Nanobody substitutions against a GIY-YIG domain-containing protein

One asparagine stood out in this site on a GIY-YIG domain-containing protein. It lay on a helix, where the starting nanobody met it from both CDR2 and CDR3.

Target sequence: MNWVVYMLKCNDSSIYTGISNNLNRRLVTHVNGNGSKYVRARLPFKLIYTEERLSRSKAIKREIEIKKLDKKNKELLVKSYNKKRSHNEYF

Starting nanobody: AVQLQASGGGFVQPGGSLRLSCAASGFTVSDYSMGWFRQAPGKEREFVSAIERGGGDTYYADSVKGRFTISRDNSKNTVYLQMNSLRAEDTATYYCAASKDLYAVAHNFMDYWGQGTQVTVSS

In silico complex, binder last:
């Protein structure tokens, strides 16, 4: 079972970081306004980043690392992620 | 070329049913996560339902859960949305969309969009 560390870009351009073992279900919860208070207050959002981890503890560690990054370095992760997504879509 | 063609919209009375179809060409539907989204005039496009690529896990917005069913027919390369117990608030243009990723609930992950089909539920 893979855990996912994810980032949402909220309507105020802030970045929310979370983890889930079923991101689609978690996204439904966020869309319905039943997720975090932070995201509920800043709907709508976009999914801008995902990163798989093999365990919950590894996902929590990575979530903490990402939350410590300043905005510039979070944006670098997103840029690298978008490049990977674009490459895979062409194969 | 990749194309998605949504159809099956129309006028229906409250409590009625419609089945929307989304026929795909240029790719195999089971290799893509497929989603239905809807937009009423003056409102933001909202998530309705999705089916994951591969294993086919399904997801529904709370507002349609228990009334709508998404399904996939691989032999026809088509995804359906069976809409039962329709209400006036279901009136919208319905769009089908496809993503190479698992994350079918996120509209910004959709790589391809069909043309909309109008559903009007008259009171």
């Amino acid at each position: 079972m893979n855990w996912v560390v994810y980032m949402l870009k909220c309507n105020d351009s802030s970045i929310y970081t979370g983890i889930s073992n079923n991101l689609n279900r978690r996204l439904v919860t966020h869309v319905n306004g039943n997720g975090s208070k932070y995201v509920r207050a800043r709907l709508p959002f976009k999914l801008i980043y995902t990163e798989e981890r093999l365990s919950r503890s590894k996902a929590i560690k990575r979530e903490i690392e990402i939350k410590k990054l300043d905005k510039k370095n979070k944006e670098l992760l997103v840029k690298s992620y978008n490049k990977k997504r674009s490459h895979n879509e062409y194969f | 070329a990749v194309q998605l063609q949504a159809s099956g919209g129309g006028f229906v009375q409250p409590g009625g049913s419609l089945r929307l179809s989304c026929a795909a060409s240029g790719f195999t539907v089971s290799d893509y996560s497929m989603g239905w989204f809807r937009q009423a005039p003056g409102k933001e496009r909202e998530f309705v339902s999705a089916i994951e690529r591969g294993g086919g896990d399904t997801y529904y917005a709370d507002s349609v859960k228990g009334r709508f069913t998404i399904s996939r027919d691989n032999s026809k390369n088509t995804v359906y949305l069976q809409m039962n117990s329709l209400r006036a608030e279901d009136t919208a243009t319905y769009y089908c969309a496809a993503s190479k990723d698992l994350y079918a609930v996120a509209h910004n992950f959709m790589d391809y969009w069909g043309q909309g089909t109008q559903v009007t539920v008259s009171s």

None of these nanobodies was made or assayed, and all structures and binding effects are computed predictions. Numbering runs sequentially along each chain and follows no antibody scheme.

The asparagine, target N24, hydrogen-bonded to binder E52 and to the CDR3 backbone. Binder F47, Y59 and V105 gathered around target V28 on the same helix, while binder Y103, A106 and F109 surrounded target L47 on a nearby strand. Each candidate was built from the best design so far, initially the starting nanobody, and compared with it.

1. Y59->F, Y103->I, F109->D and D111->Y together were predicted to diminish binding. In CDR2, F59 still lay against the target helix but lacked the hydroxyl that had bonded to target N22. In CDR3, I103 gave up the tyrosine's packing against target L23, L47 and T50, and D109 lost target L47, Y81 and R85. Binder position 111 had little contact to lose. Stripping nonpolar contact from the target probably explained the result, though no single substitution could be blamed.

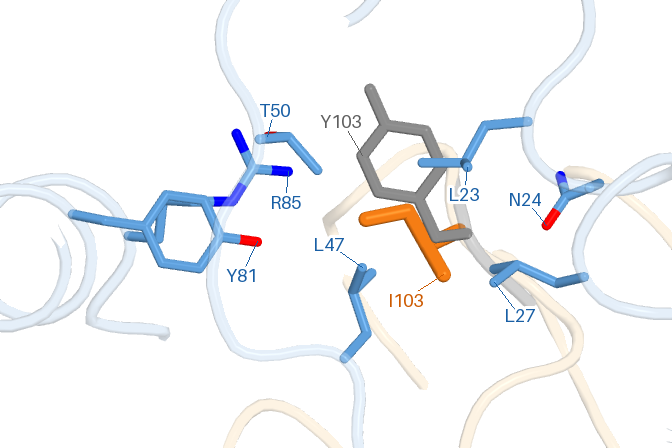
Y103->I near target L23, L47 and T50, with the old side chain gray, the new one orange and target residues blue. Dashes in these pictures mark polar contacts in a single prediction; some don't hold up in repeat predictions, and the text doesn't count them.

2. Y59->H with A106->G was predicted to diminish binding greatly. Binder Y59 had covered target N24, R25 and V28, and A106 in CDR3 had rested on target L47. The candidate could not be placed reliably, so its new contacts were unknown. Histidine offers a smaller, more polar ring, and glycine removes a methyl group and loosens the loop, so either might have contributed.

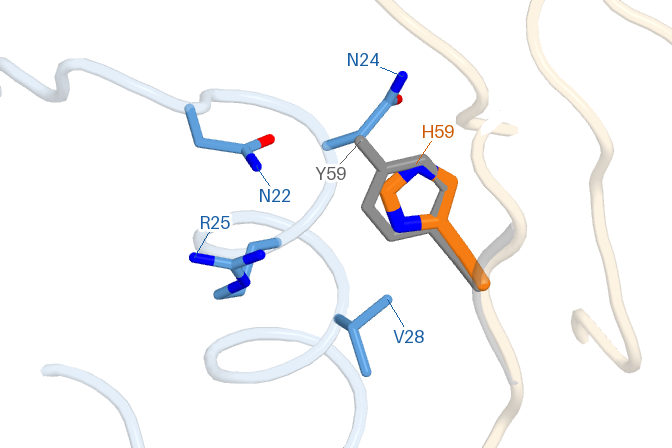
Y59->H, laid onto the earlier design's pose, beside target N22, N24, R25 and V28.

3. Two arginines, Y59->R and Y103->R, sharply diminished predicted binding. No dependable complex emerged. In the old arrangement, R59 would have brought positive charge near target R25, and R103 would have faced target L23 and L47. Both surroundings seemed better suited to a neutral ring.

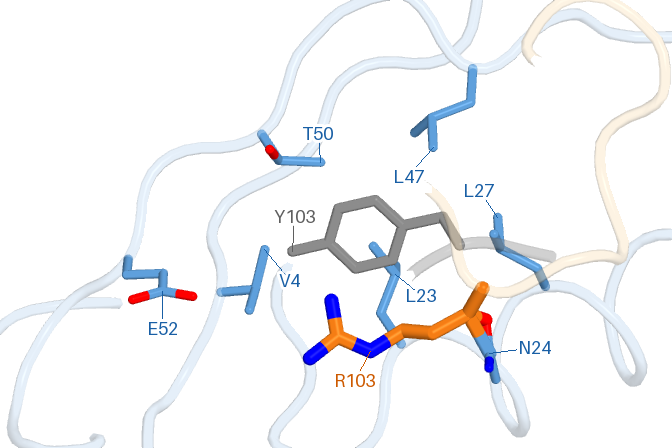
Y103->R with target L23, L27, L47 and T50.

4. Pairing Y59->D with Y103->F was predicted to diminish binding severely, and left the binding arrangement uncertain. Phenylalanine retained the ring that had met the target's leucines, whereas a short, charged aspartate could hardly cover the helix as tyrosine had. That made D59 the likelier cause, although F103 was never tried alone.

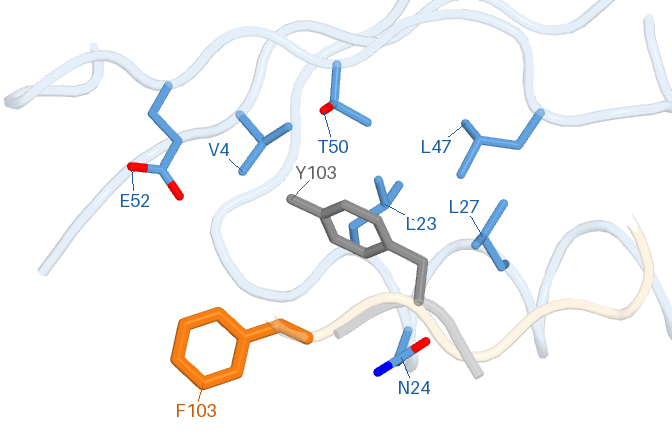
Y103->F, laid onto the earlier design's pose, among target L23, L47 and T50.

5. L102->K and F109->L, both in CDR3, were predicted to boost binding. K102 kept the backbone hydrogen bond to target N24 and added a salt bridge to target E52. L109 no longer packed against target Y81, but held target L47 and R85 and made a backbone hydrogen bond to the latter. Binder D111 also paired with target R85, while binder E52 lost its bond to target N24. The new charge pairs plausibly outweighed the losses, and both substitutions were carried forward.

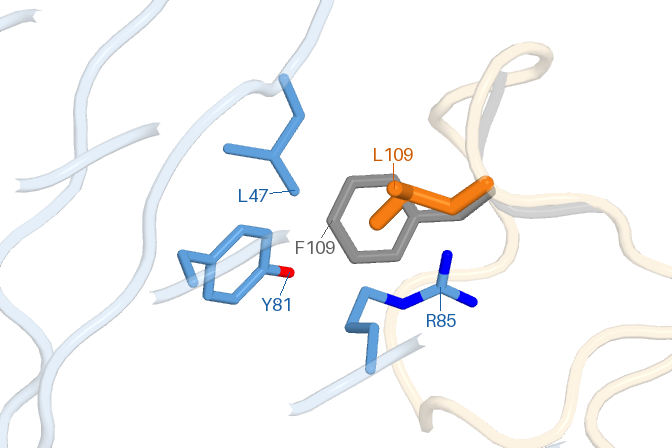
F109->L beside target L47, Y81 and R85.

6. A104->I with L109->R left predicted binding about unchanged. Position 104 in CDR3 bonded to target N24 through its backbone, which isoleucine could also do. R109 stayed against target L47 and hydrogen-bonded to that residue's backbone and to target Y81, but brought a like charge close to target R85. Binder E52 regained target N24, while binder D111 lost its salt bridge and A106 its packing. Gains and losses apparently cancelled, and neither substitution was kept.

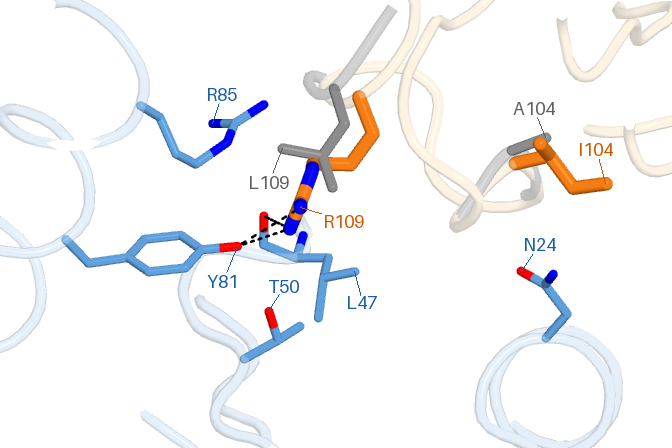
L109->R and A104->I with target N24, L47, Y81 and R85.

7. The combination of Y103->T and D111->P diminished predicted binding. The small threonine only grazed target L23 and L47, where tyrosine had packed. Proline, late in CDR3, removed the salt bridge to target R85, and binder K102 lost its bridge to target E52. Relief of a like-charge contact with target E89 and a restored bond from binder E52 to target N24 seemed too little to compensate.

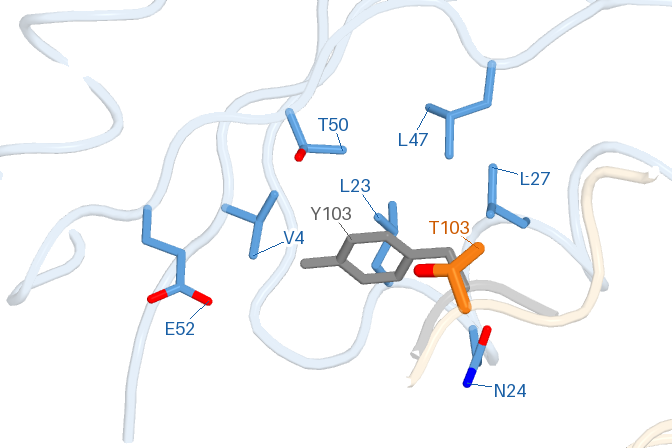
Y103->T near target L23, N24, L27 and L47.

8. With Y59->D and D101->Y, binding was predicted to diminish greatly. The substitutions removed the ring lying on the target helix and a CDR3 carboxylate paired with target R85, and no trustworthy placement was found. Both candidates containing D59 had now fared badly, which suggested that the helix surface was a poor home for aspartate.

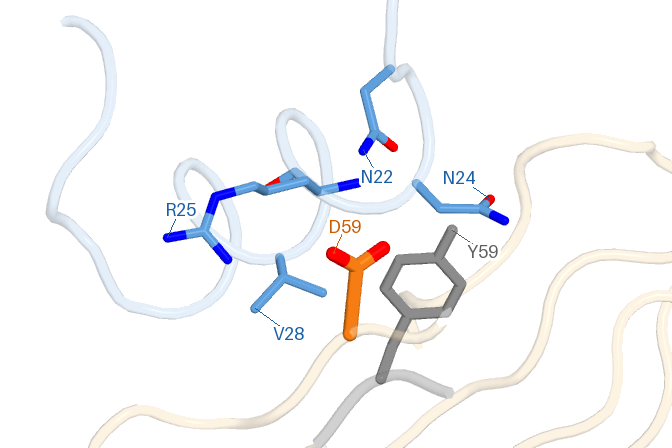
Y59->D beside target N22, N24, R25 and V28.

9. D101->S and L109->Y were predicted to boost binding. S101 traded the salt bridge with target R85 for packing against target F91. Y109 spanned target L47, Y81 and R85 and hydrogen-bonded to Y81, a good match for a broad ring with a polar tip. Binder V105 gained a backbone bond to target N24, and binder D111 lost its bridge to target R85. Charge pairing with that arginine thus appeared dispensable. This candidate became the best design so far.

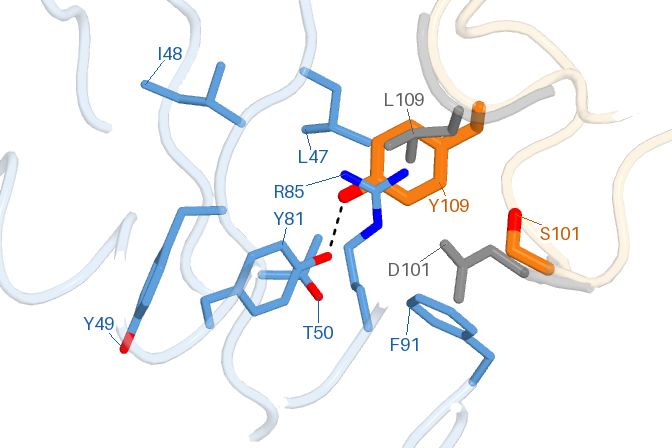
L109->Y and D101->S with target L47, Y81, R85 and F91.

10. Together, G54->R, S99->T, K100->R and A104->P boosted predicted binding. The contacts did not explain why. R54 in CDR2 and T99 and R100 in CDR3 made no lasting contact with the target, and their predecessors had made little or none. P104 only brushed target N24 where alanine had hydrogen-bonded, and bonds from binder V105 to target N24 and binder R53 to target F91 also disappeared. Proline may have stiffened the loop in a useful shape, but that remained conjecture. All four substitutions were carried forward.

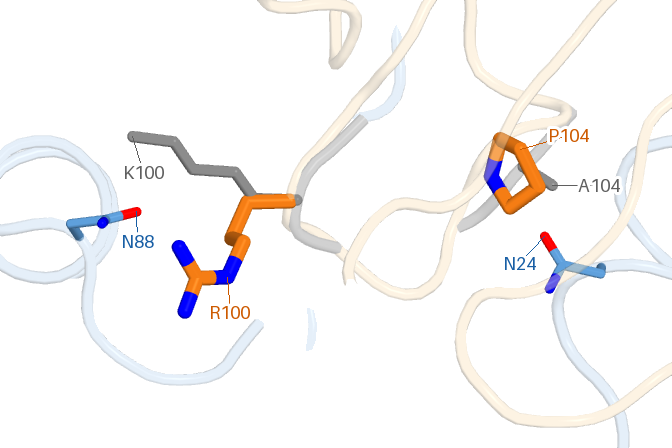
K100->R and A104->P with target N24 and N88.

11. E52->S, R100->P, K102->R and N108->Q were predicted to diminish binding by a wide margin. In CDR2, the short S52 lost the hydrogen bond to target N24. R102 preserved the contacts with target N24 and E52, but not a backbone bond that K102 had by then formed with target F91. In CDR3, Q108 still touched target K46 but no longer bonded to the backbone of target L47, and P100 merely skimmed target E89. The lost hydrogen bonds offered the simplest explanation.

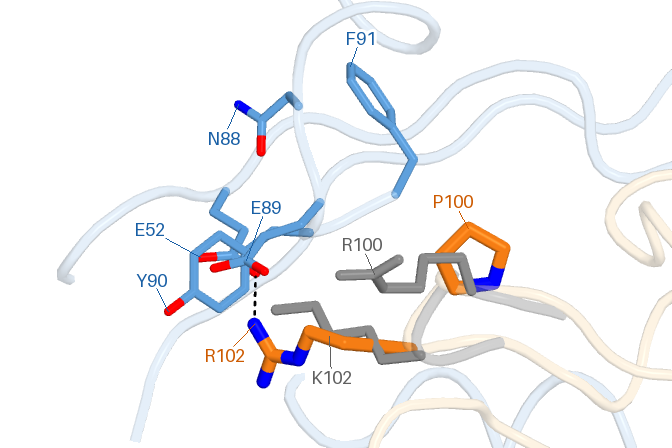
K102->R and R100->P near target E52, E89 and F91.

12. A candidate carrying K102->S, Y103->N, A106->L and N108->W had greatly diminished predicted binding, with no reliable arrangement to inspect. Serine could not form the salt bridge to target E52, and asparagine lacked the ring that had met target L23, L47 and T50. The larger side chains at 106 and 108 may also have crowded the target strand at K46 and L47.

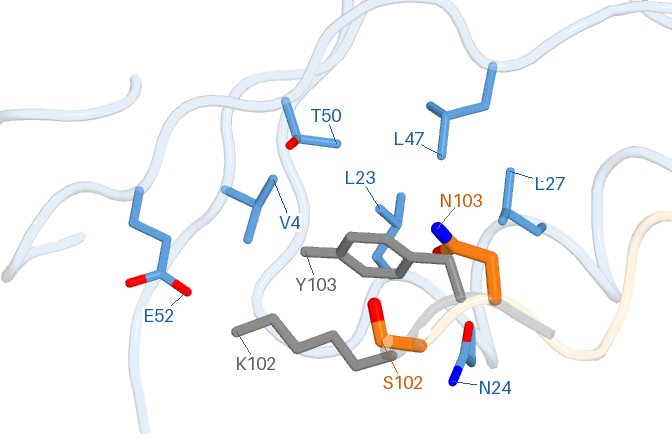
Y103->N and K102->S with target L23, N24, L47 and E52.

13. H107->Q and N108->Y, neighbours in CDR3, were predicted to diminish binding. H107 had only grazed target F45 and K46, so glutamine gave up little. Y108 lay against target K46 but, like Q108 earlier, lost the hydrogen bond to the backbone of target L47. Asparagine's short amide probably had the reach and geometry that this strand required.

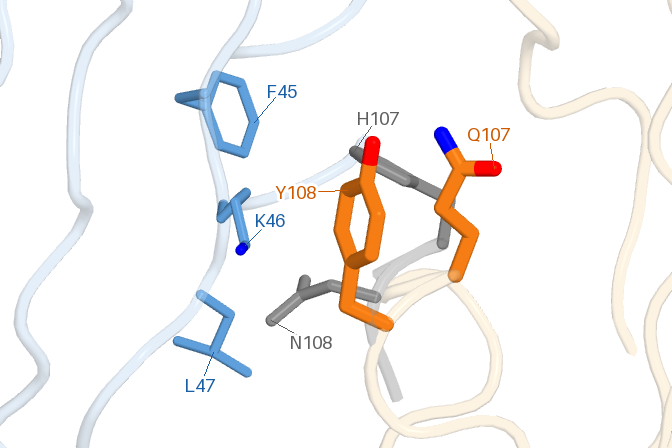
N108->Y and H107->Q beside target F45, K46 and L47.

14. R53->N in CDR2, with R100->G, S101->F and V105->W in CDR3, steeply diminished predicted binding. Of the old residues, only V105 had been closely engaged, against target N24, L27 and V28. Tryptophan may have been too bulky there, but the complex was too uncertain to show it.

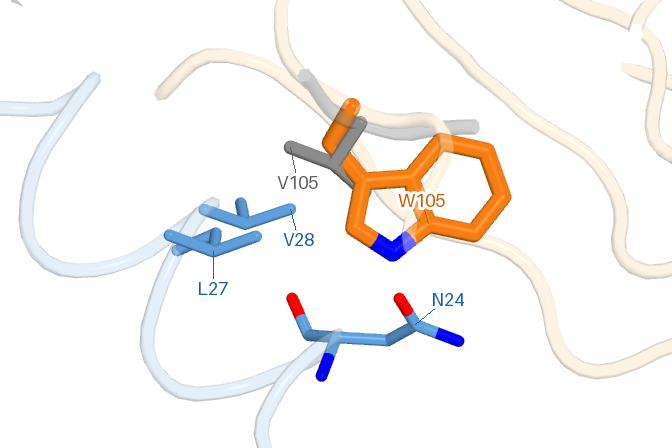
V105->W beside target N24, L27 and V28.

15. R53->S, R100->N, V105->Y and Y109->F were predicted to diminish binding greatly, and gave no convincing placement. F109 lacked the hydroxyl available for bonding to target Y81, but phenylalanine had packed there in the starting design. Binder R53 and R100 had made no lasting target contact. Suspicion therefore fell on Y105, another large ring in the valine's place against the helix.

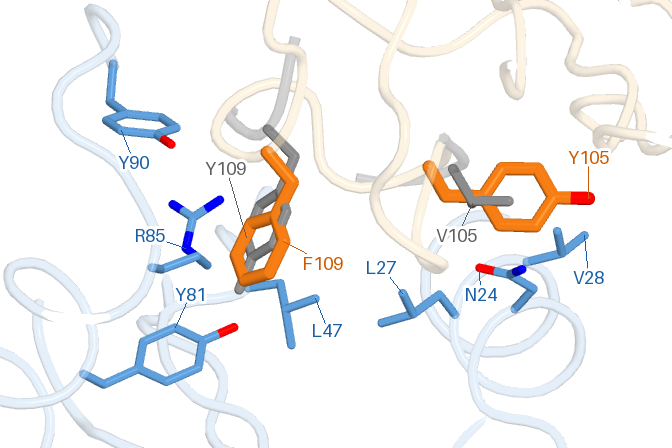
Y109->F and V105->Y with target L27, V28, L47 and Y81.

16. After H107->I and Y109->L, predicted binding was essentially the same. I107 stayed clear of the target, which histidine had scarcely reached. L109 kept target L47 but lost target Y81 and R85, suggesting that covering L47 was this position's main contribution. Neither substitution was kept.

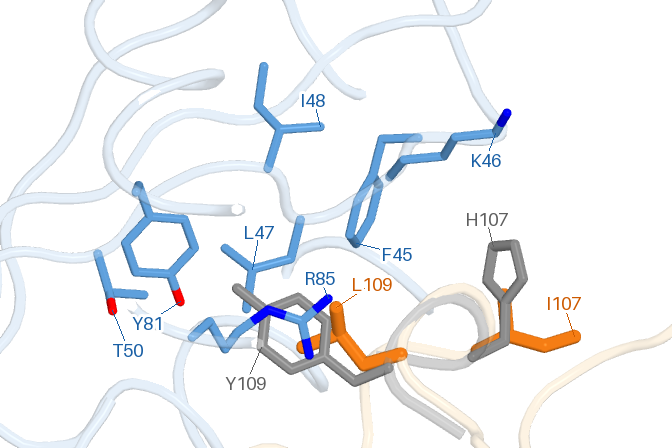
Y109->L and H107->I with target K46, L47, Y81 and R85.

The best design overall was candidate 10, which differed from the start by G54->R, S99->T, K100->R, D101->S, L102->K, A104->P and F109->Y. It was predicted to bind far better than the starting nanobody, and its interface was modelled with confidence.

Final nanobody: AVQLQASGGGFVQPGGSLRLSCAASGFTVSDYSMGWFRQAPGKEREFVSAIERRGGDTYYADSVKGRFTISRDNSKNTVYLQMNSLRAEDTATYYCAATRSKYPVAHNYMDYWGQGTQVTVSS

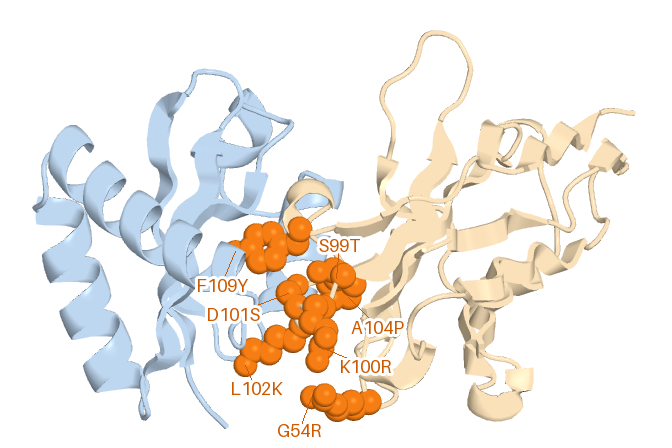
The whole final complex, with the target pale blue, the binder pale orange and the side chains that differ from the start as orange spheres.

The predictions favored a binder that covered both the target helix around N24 and V28 and the target strand around L47. Because substitutions always came in groups, the preferences at single positions remained inferences. The packing appeared to rest on binder tyrosines at 59 and 103, a compact valine at 105 and a small alanine at 106. Binder position 109 needed enough nonpolar surface to reach target L47, which tyrosine, leucine and even arginine supplied.

Around that core, the predictions favored binder K102 paired with target E52, binder E52 bonded to target N24, and binder N108 bonded to the strand's backbone. The nanobody's framework residues F47 and D62 also held the helix but were never varied. The changes to avoid were those seen in candidates with diminished predicted binding: small or charged replacements for the tyrosines at 59 and 103, large rings at 105, aspartate at 109, and longer side chains at 108.